The target was the RNA-binding protein KhpA from Chloroflexota.

Target sequence: MAETSDRNEEDTRDFSDEDGSPVDAMREMIEYIARALASNPDNVSVTDEGDGDHIFLRLSVDDEDKGKVIGRNGRVAQSMRSLLRVAAVKTDTRVSLEID

Starting nanobody, with both chains numbered sequentially: DVQLVESGGGSVQAGGSLRLSCAASGKTSGLLGMGWFRQAPGKEREGVAAGSSISGRTYYADSVKGRFTVSLDNAENTVYLQMNSLKPEDTALYYCAASDIFLGGYVLAELYDYWGQGTQVTVSS

Modelled complex:
Amino acid sequence: MAETSDRNEEDTRDFSDEDGSPVDAMREMIEYIARALASNPDNVSVTDEGDGDHIFLRLSVDDEDKGKVIGRNGRVAQSMRSLLRVAAVKTDTRVSLEID
Amino acid sequence: DVQLVESGGGSVQAGGSLRLSCAASGKTSGLLGMGWFRQAPGKEREGVAAGSSISGRTYYADSVKGRFTVSLDNAENTVYLQMNSLKPEDTALYYCAASDIFLGGYVLAELYDYWGQGTQVTVSS
Repeated sequence: MAETSDRNEEDTRDFSDEDGSPVDAMREMIEYIARALASNPDNVSVTDEGDGDHIFLRLSVDDEDKGKVIGRNGRVAQSMRSLLRVAAVKTDTRVSLEID
Repeated sequence: DVQLVESGGGSVQAGGSLRLSCAASGKTSGLLGMGWFRQAPGKEREGVAAGSSISGRTYYADSVKGRFTVSLDNAENTVYLQMNSLKPEDTALYYCAASDIFLGGYVLAELYDYWGQGTQVTVSS
């Protein structure tokens, strides 16, 4: 039984069948980062809203984890914002982040 | 590129009120947080009040809670600061600032990319 690695190698995986996925990719990225930093990763959630031009992400964490996702002098929050800005350019969207 | 223009500063006696306005123009579509900072002579700049244009959440420094109200008019890309029961210690240069990020419970100047030139508020006893 030769598993022919059927060329799922189309790295050009066009994202057309996942056009909502720019939002999903941004949301998942923030969720991943926040879960990695949180003491209570199960209580991390990210929601999205907005129209086709603007994506508004809202990150929610336990109160004890807020400082971890914001970081000293906001450095973690700034890093997440920078990554979102790059992702937004790549997908021709605008993104804003709120941390609760 | 975003430009912020404050107005409404001035002089008032203690106990009085002032209303500051800050209009944003330019590429404003990505803005989320808008708010006010102030700096008195010899002191560090501090966050005063801020709000989120999407969630409606607000932040107030403890020293102004109950006396100041921040509000946002999304249609006009304008943030207001209603300052009541003013005290001499509220004397400062007030700056409008804007960002594409908003932190509930925190106002950190490092996260604000756009700043106005400031409007002076002077409260005399």

All structures and binding changes described here were predicted by computation, and none was confirmed by measurement.

In the first round, L31P in CDR1 conferred much weaker predicted binding than the starting design, our initial reference. Leu31 had only grazed the target's Phe56 and Ser96. Proline packed against Phe56, but the binder's neighbouring Gly30 lost its backbone hydrogen bond to Ser96, perhaps because the ring constrained the loop.

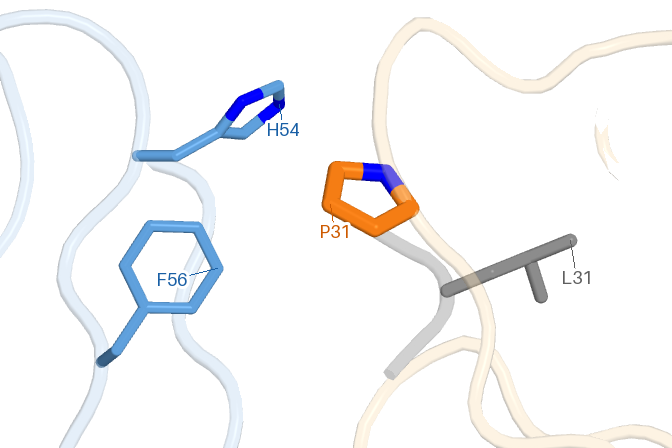
L31P near target His54 and Phe56, with the old side chain gray, the new one orange and target residues blue. The close-ups each come from a single predicted structure, whose polar contacts are dashed; a bond that most other predictions lack is treated as absent in the text.

For the L111F variant in CDR3, modelled binding deteriorated. Leu111 had rested on the target's Gln78, with a backbone hydrogen bond to Arg81. Phenylalanine kept both and added packing on Gly74, Ala77 and Arg81. However, the binder's Asp100 and Ile101 stopped packing on Arg81 and Ala77 respectively, suggesting that the ring displaced its neighbours.

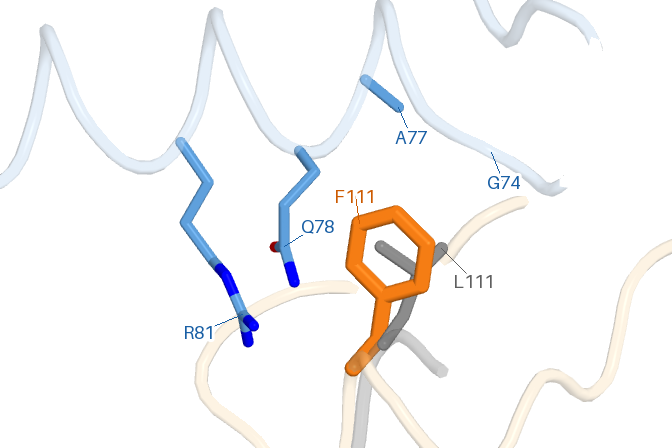
L111F with target Gly74, Ala77, Gln78 and Arg81.

G30M in CDR1 with L103G in CDR3 was predicted to reduce affinity sharply. Methionine kept the backbone bond to the target's Ser96 and added packing on His54 and Arg94. Glycine gave up most of Leu103's contact with the target's Ile70 and Ile99, and the binder's Gly104 lost its bond to Lys66. Uncovering that hydrophobic patch was a plausible cost, although neither mutation was tested alone.

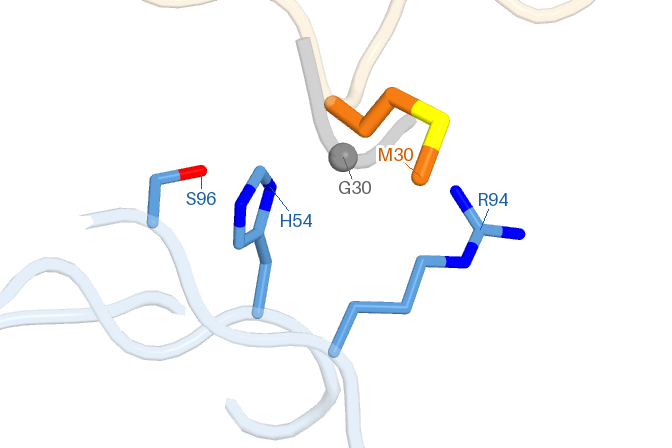
G30M with target His54, Arg94 and Ser96.

The computed outcome of S52V in CDR2 with Y106L in CDR3 was a large loss of binding. Ser52 had hydrogen-bonded to the target's Glu98, which valine's side chain cannot do, and Tyr106 had packed on Lys66 and Ile70. The variant could not be placed reliably on the target, so its contacts remained unknown.

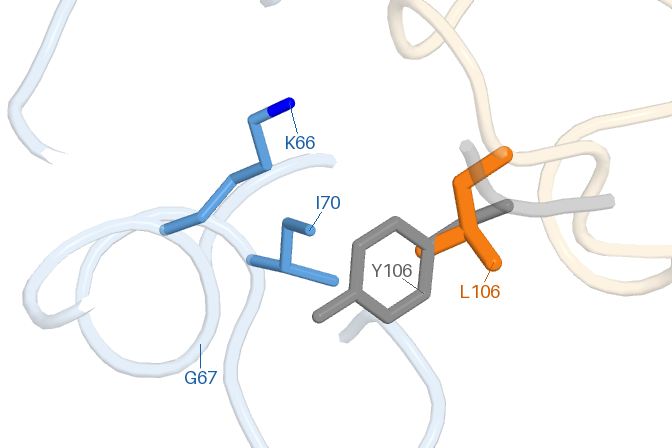
Y106L with target Lys66, Gly67 and Ile70.

Introducing L32G in CDR1 and I54L in CDR2 greatly decreased predicted affinity. Leu32 had lain across the target's strand at Ser96, Leu97 and Glu98, and Ile54 against Glu49 and Phe56. Removing the leucine side chain looked the more drastic change, but without a trustworthy model of the complex this was only a guess.

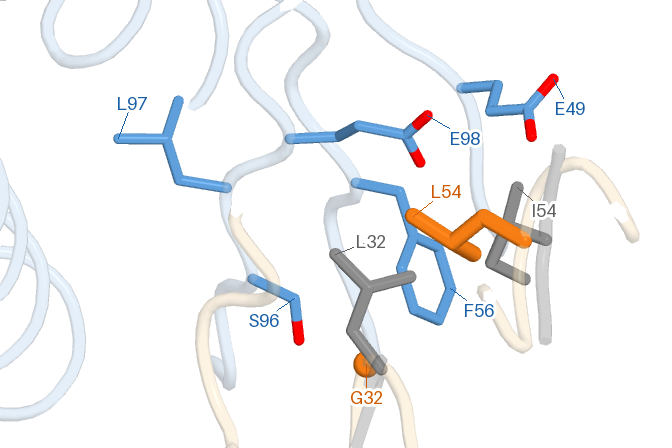
I54L and L32G laid onto the earlier design's pose, with target Glu49, Phe56, Ser96, Leu97 and Glu98.

The CDR3 pair D100F and L111A conferred greatly diminished predicted binding. The binder's Asp100 had formed salt bridges with Arg81 and Arg85 on a target helix, and its backbone had paired with Leu97. Phenylalanine removed that charge, while alanine shortened the side chain resting on Gln78. Again, no dependable binding geometry emerged.

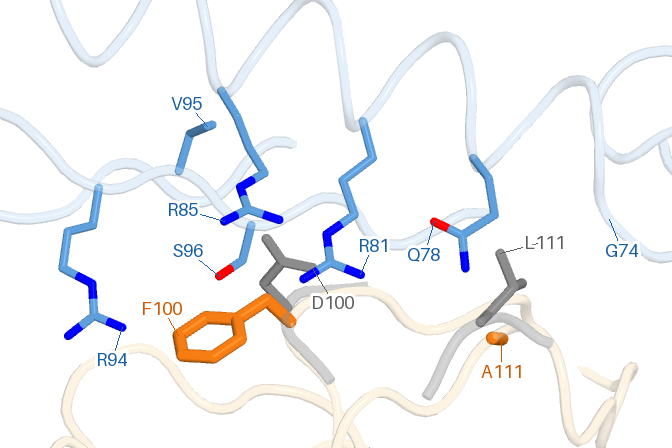
D100F and L111A with target Gly74, Gln78, Arg81, Arg85 and Arg94 to Ser96.

With S29N in CDR1 and G104S in CDR3, modelled binding improved. Asn29 kept serine's hydrogen bond to the target's Arg94 and exchanged packing on His54 for a backbone hydrogen bond. Ser104 preserved glycine's backbone bonds to Lys66 and Ile99 and added packing on the target's Asp100. Either small polar substitution could have helped, and both entered the new reference.

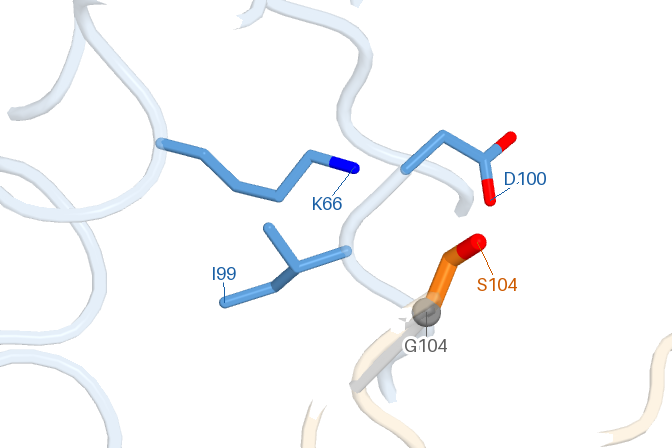
G104S with target Lys66, Ile99 and Asp100.

L31H in CDR1 with D100I in CDR3 was predicted to reduce affinity substantially against this reference. His31, like leucine, stayed at the fringe of the interface. Ile100 kept the backbone pairing with the target's Leu97 but lost both arginine salt bridges, the likelier cost. Hydrogen bonds from the binder's Ser99 to Arg81 and from its Glu110 to Gln78 also disappeared.

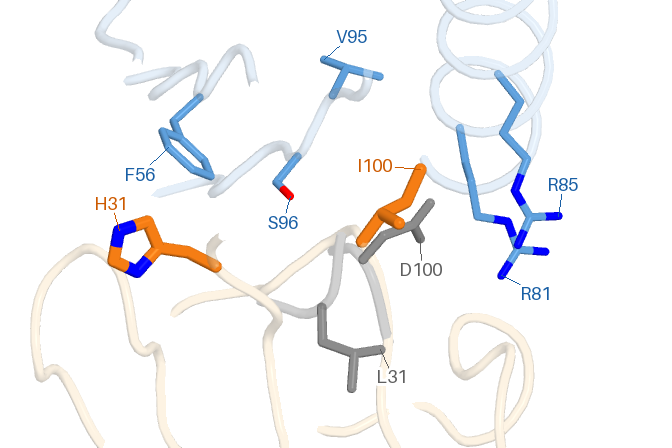
D100I and L31H with target Phe56, Arg81, Arg85, Val95 and Ser96.

The computed outcome of I54R in CDR2 was a gain in binding. In the reference, Ile54 packed only on the target's Phe56. Arginine retained that contact and reached Glu49, packing against it and forming a salt bridge. Its aliphatic stem and charged tip apparently suited an aromatic residue bordered by acid, and the mutation was carried forward.

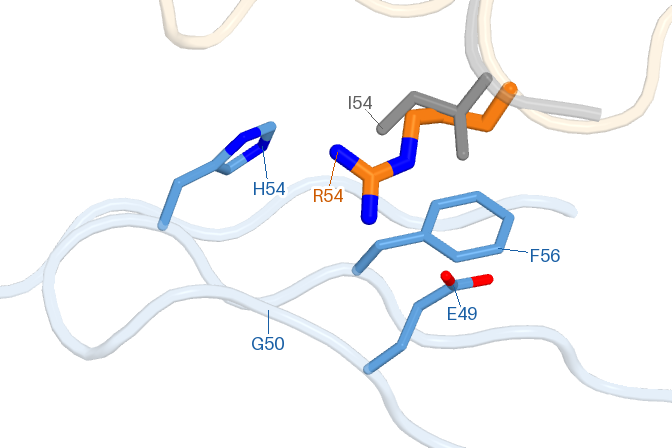
I54R with target Glu49, Gly50, His54 and Phe56.

Introducing S55K in CDR2 and D100E in CDR3 markedly decreased predicted affinity. Lys55 lay near the target's like-charged Arg58, and the hydrogen bonds from the binder's Ser55 and Ser52 to Glu98 were both lost. The longer Glu100 bridged Arg85 and Arg94 instead of Arg81 and Arg85. Either the repulsion or the rearranged polar contacts could have been responsible.

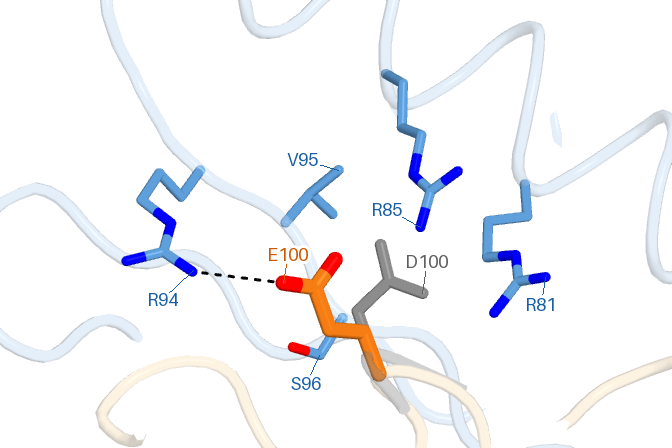
D100E with target Arg81, Arg85, Arg94, Val95 and Ser96.

S52L in CDR2 with L111I in CDR3 conferred far weaker modelled binding. Leu52 could not replace serine's hydrogen bond to the target's Glu98, and the binder's Ser55 lost its own as well, probably leaving that carboxylate poorly satisfied. Ile111 kept the backbone bond to Arg81 but no longer packed on Gln78, so both sites had given something up.

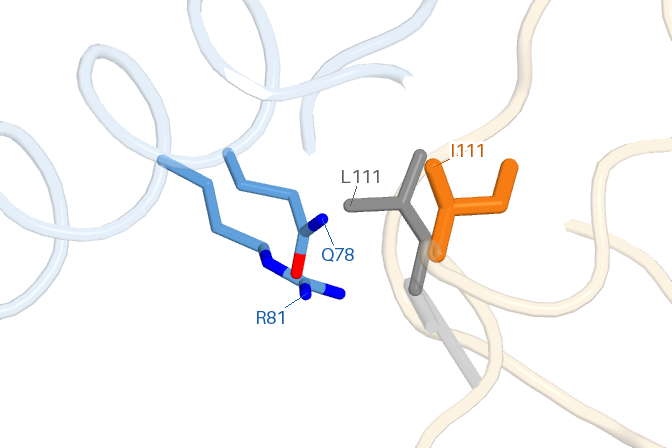
L111I with target Gln78 and Arg81.

For the G30N variant in CDR1, predicted binding persisted essentially unchanged. Gly30 had only brushed the target's His54, Arg94 and Ser96, whereas asparagine packed on Arg94 and hydrogen-bonded to it. The new bond may have done little more than replace one to water, and the reference kept glycine.

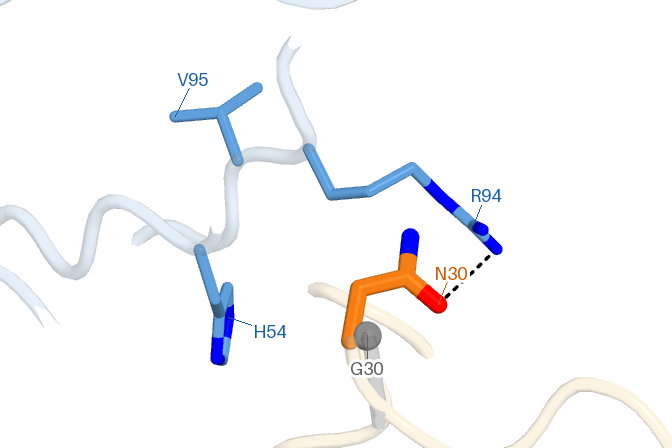
G30N with target His54, Arg94 and Val95.

D100V with S104P, both in CDR3, was predicted to reduce affinity severely. Val100 packed on the target's Ser96 but made no salt bridges, and the binder's Ser99 lost its bond to Arg81. Pro104 packed on the target's Ile70, Ile99 and Asp100 but, lacking an amide hydrogen, gave up the backbone pairing with Ile99, and the Lys66 bond went too. Extra packing seemed a poor exchange for these polar contacts.

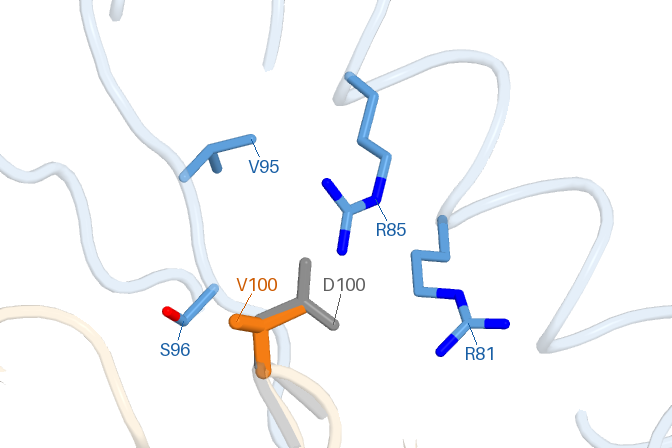
D100V with target Arg81, Arg85, Val95 and Ser96.

The computed outcome of L32Y in CDR1 with L103F in CDR3 was a steep loss of binding. Tyr32 gained the target's His54 but left Leu97 and Glu98, and the binder's Asn29 lost both its hydrogen bonds. Phe103 added Lys66 to leucine's contacts with Ile70 and Ile99, while the binder's Ser104 lost its bond to that lysine. Either ring may have crowded its neighbours.

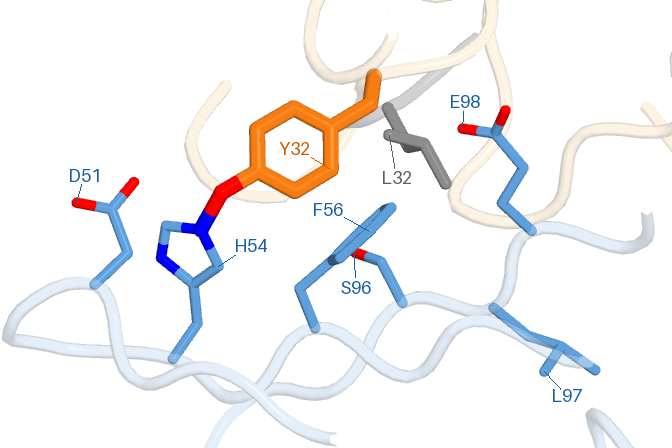
L32Y with target Asp51, His54, Phe56, Ser96, Leu97 and Glu98.

Introducing L111W in CDR3 decreased predicted affinity. Tryptophan kept leucine's contacts with the target's Gln78 and Arg81 and spread onto Gly74 and Ala77, while the binder's Tyr106 came away from Lys66. As with phenylalanine, a larger ring here seemed to gain contact at the expense of the rest of the loop.

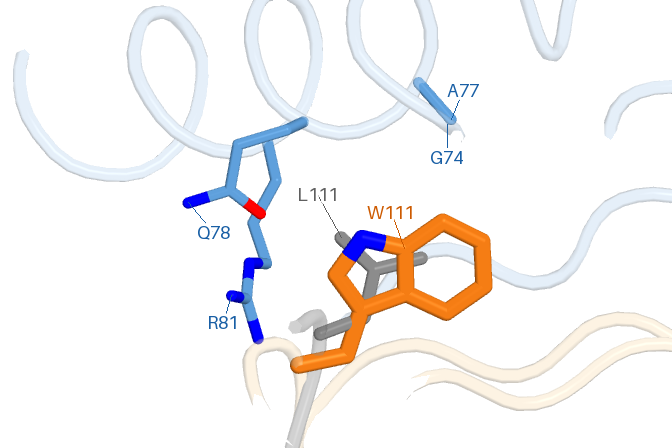
L111W with target Gly74, Ala77, Gln78 and Arg81.

The CDR3 pair G105F and Y106E conferred improved predicted binding. Gly105 had made no lasting contact, but phenylalanine packed on the target's Lys66, Ile70, Ile99 and Asp100. Glu106 relinquished tyrosine's packing and merely grazed Ile70, and the binder's Ser104 lost its bond to Lys66. The ring at 105 probably covered the hydrophobic patch better than Tyr106 had, though the two effects were not separated. Both mutations joined the reference.

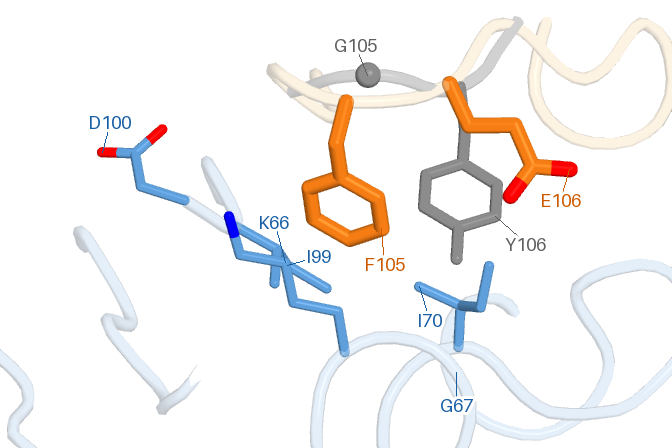
G105F and Y106E with target Lys66, Gly67, Ile70, Ile99 and Asp100.

With D100H and I101Y in CDR3, modelled binding deteriorated badly. Tyr101 kept isoleucine's packing on the target's Ala77, Arg81 and Leu97, reached Ile99 and hydrogen-bonded to the Ala77 backbone. His100, however, retained only the backbone pairing with Leu97, and the binder's Ser99 again lost Arg81. The missing salt bridges were the likeliest explanation, although the tyrosine could have contributed.

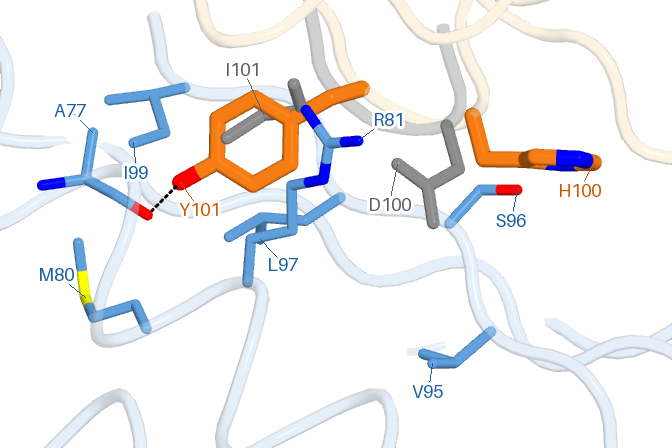
D100H and I101Y with target Ala77, Met80, Arg81, Val95, Ser96, Leu97 and Ile99.

The best design overall carried S29N, I54R, G104S, G105F and Y106E. It was predicted, with a confidently modelled interface, to bind far better than the starting nanobody.

Final sequence: DVQLVESGGGSVQAGGSLRLSCAASGKTNGLLGMGWFRQAPGKEREGVAAGSSRSGRTYYADSVKGRFTVSLDNAENTVYLQMNSLKPEDTALYYCAASDIFLSFEVLAELYDYWGQGTQVTVSS

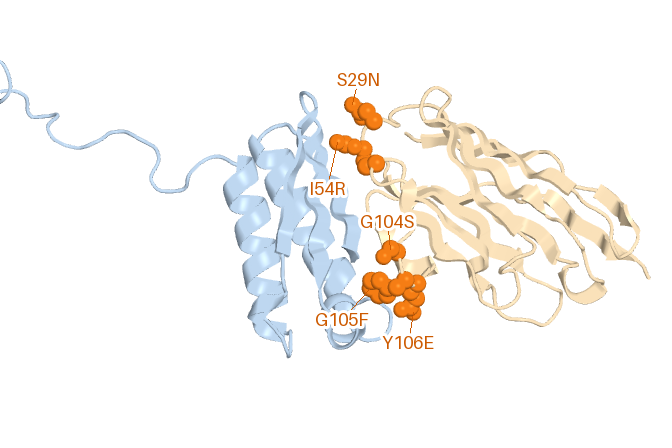
The final complex, with the target pale blue, the binder pale orange and the mutated side chains as orange spheres.

The predictions favored a CDR3 whose backbone at 100, 102 and 104 paired with the target's strand at Leu97 and Ile99, while the binder's Asp100 and Asp113 met Arg81 and Arg85. Every variant lacking aspartate at 100 fared much worse, though each also carried a second mutation. The favored hydrophobic residues were Leu103 and Phe105 (alongside Glu106) over the target's Ile70 and Ile99, Ile101 and Leu111 against the helix around Ala77, and Leu32 across the strand.

In CDR2, the models favored small hydroxyl side chains at 52 and 55 for the target's Glu98, and arginine at 54, which finally bridged both Glu49 and Asp51. The binder's Arg57 paired with the target's Asp100. The calculations argued against proline at 31 and aromatic rings at 111 and, less directly, against proline at 104, lysine at 55, hydrophobic residues at 52, and glycine or rings at 32 and 103. Added contacts tended to be favored only when the polar network around the target's Arg81 and Glu98 survived.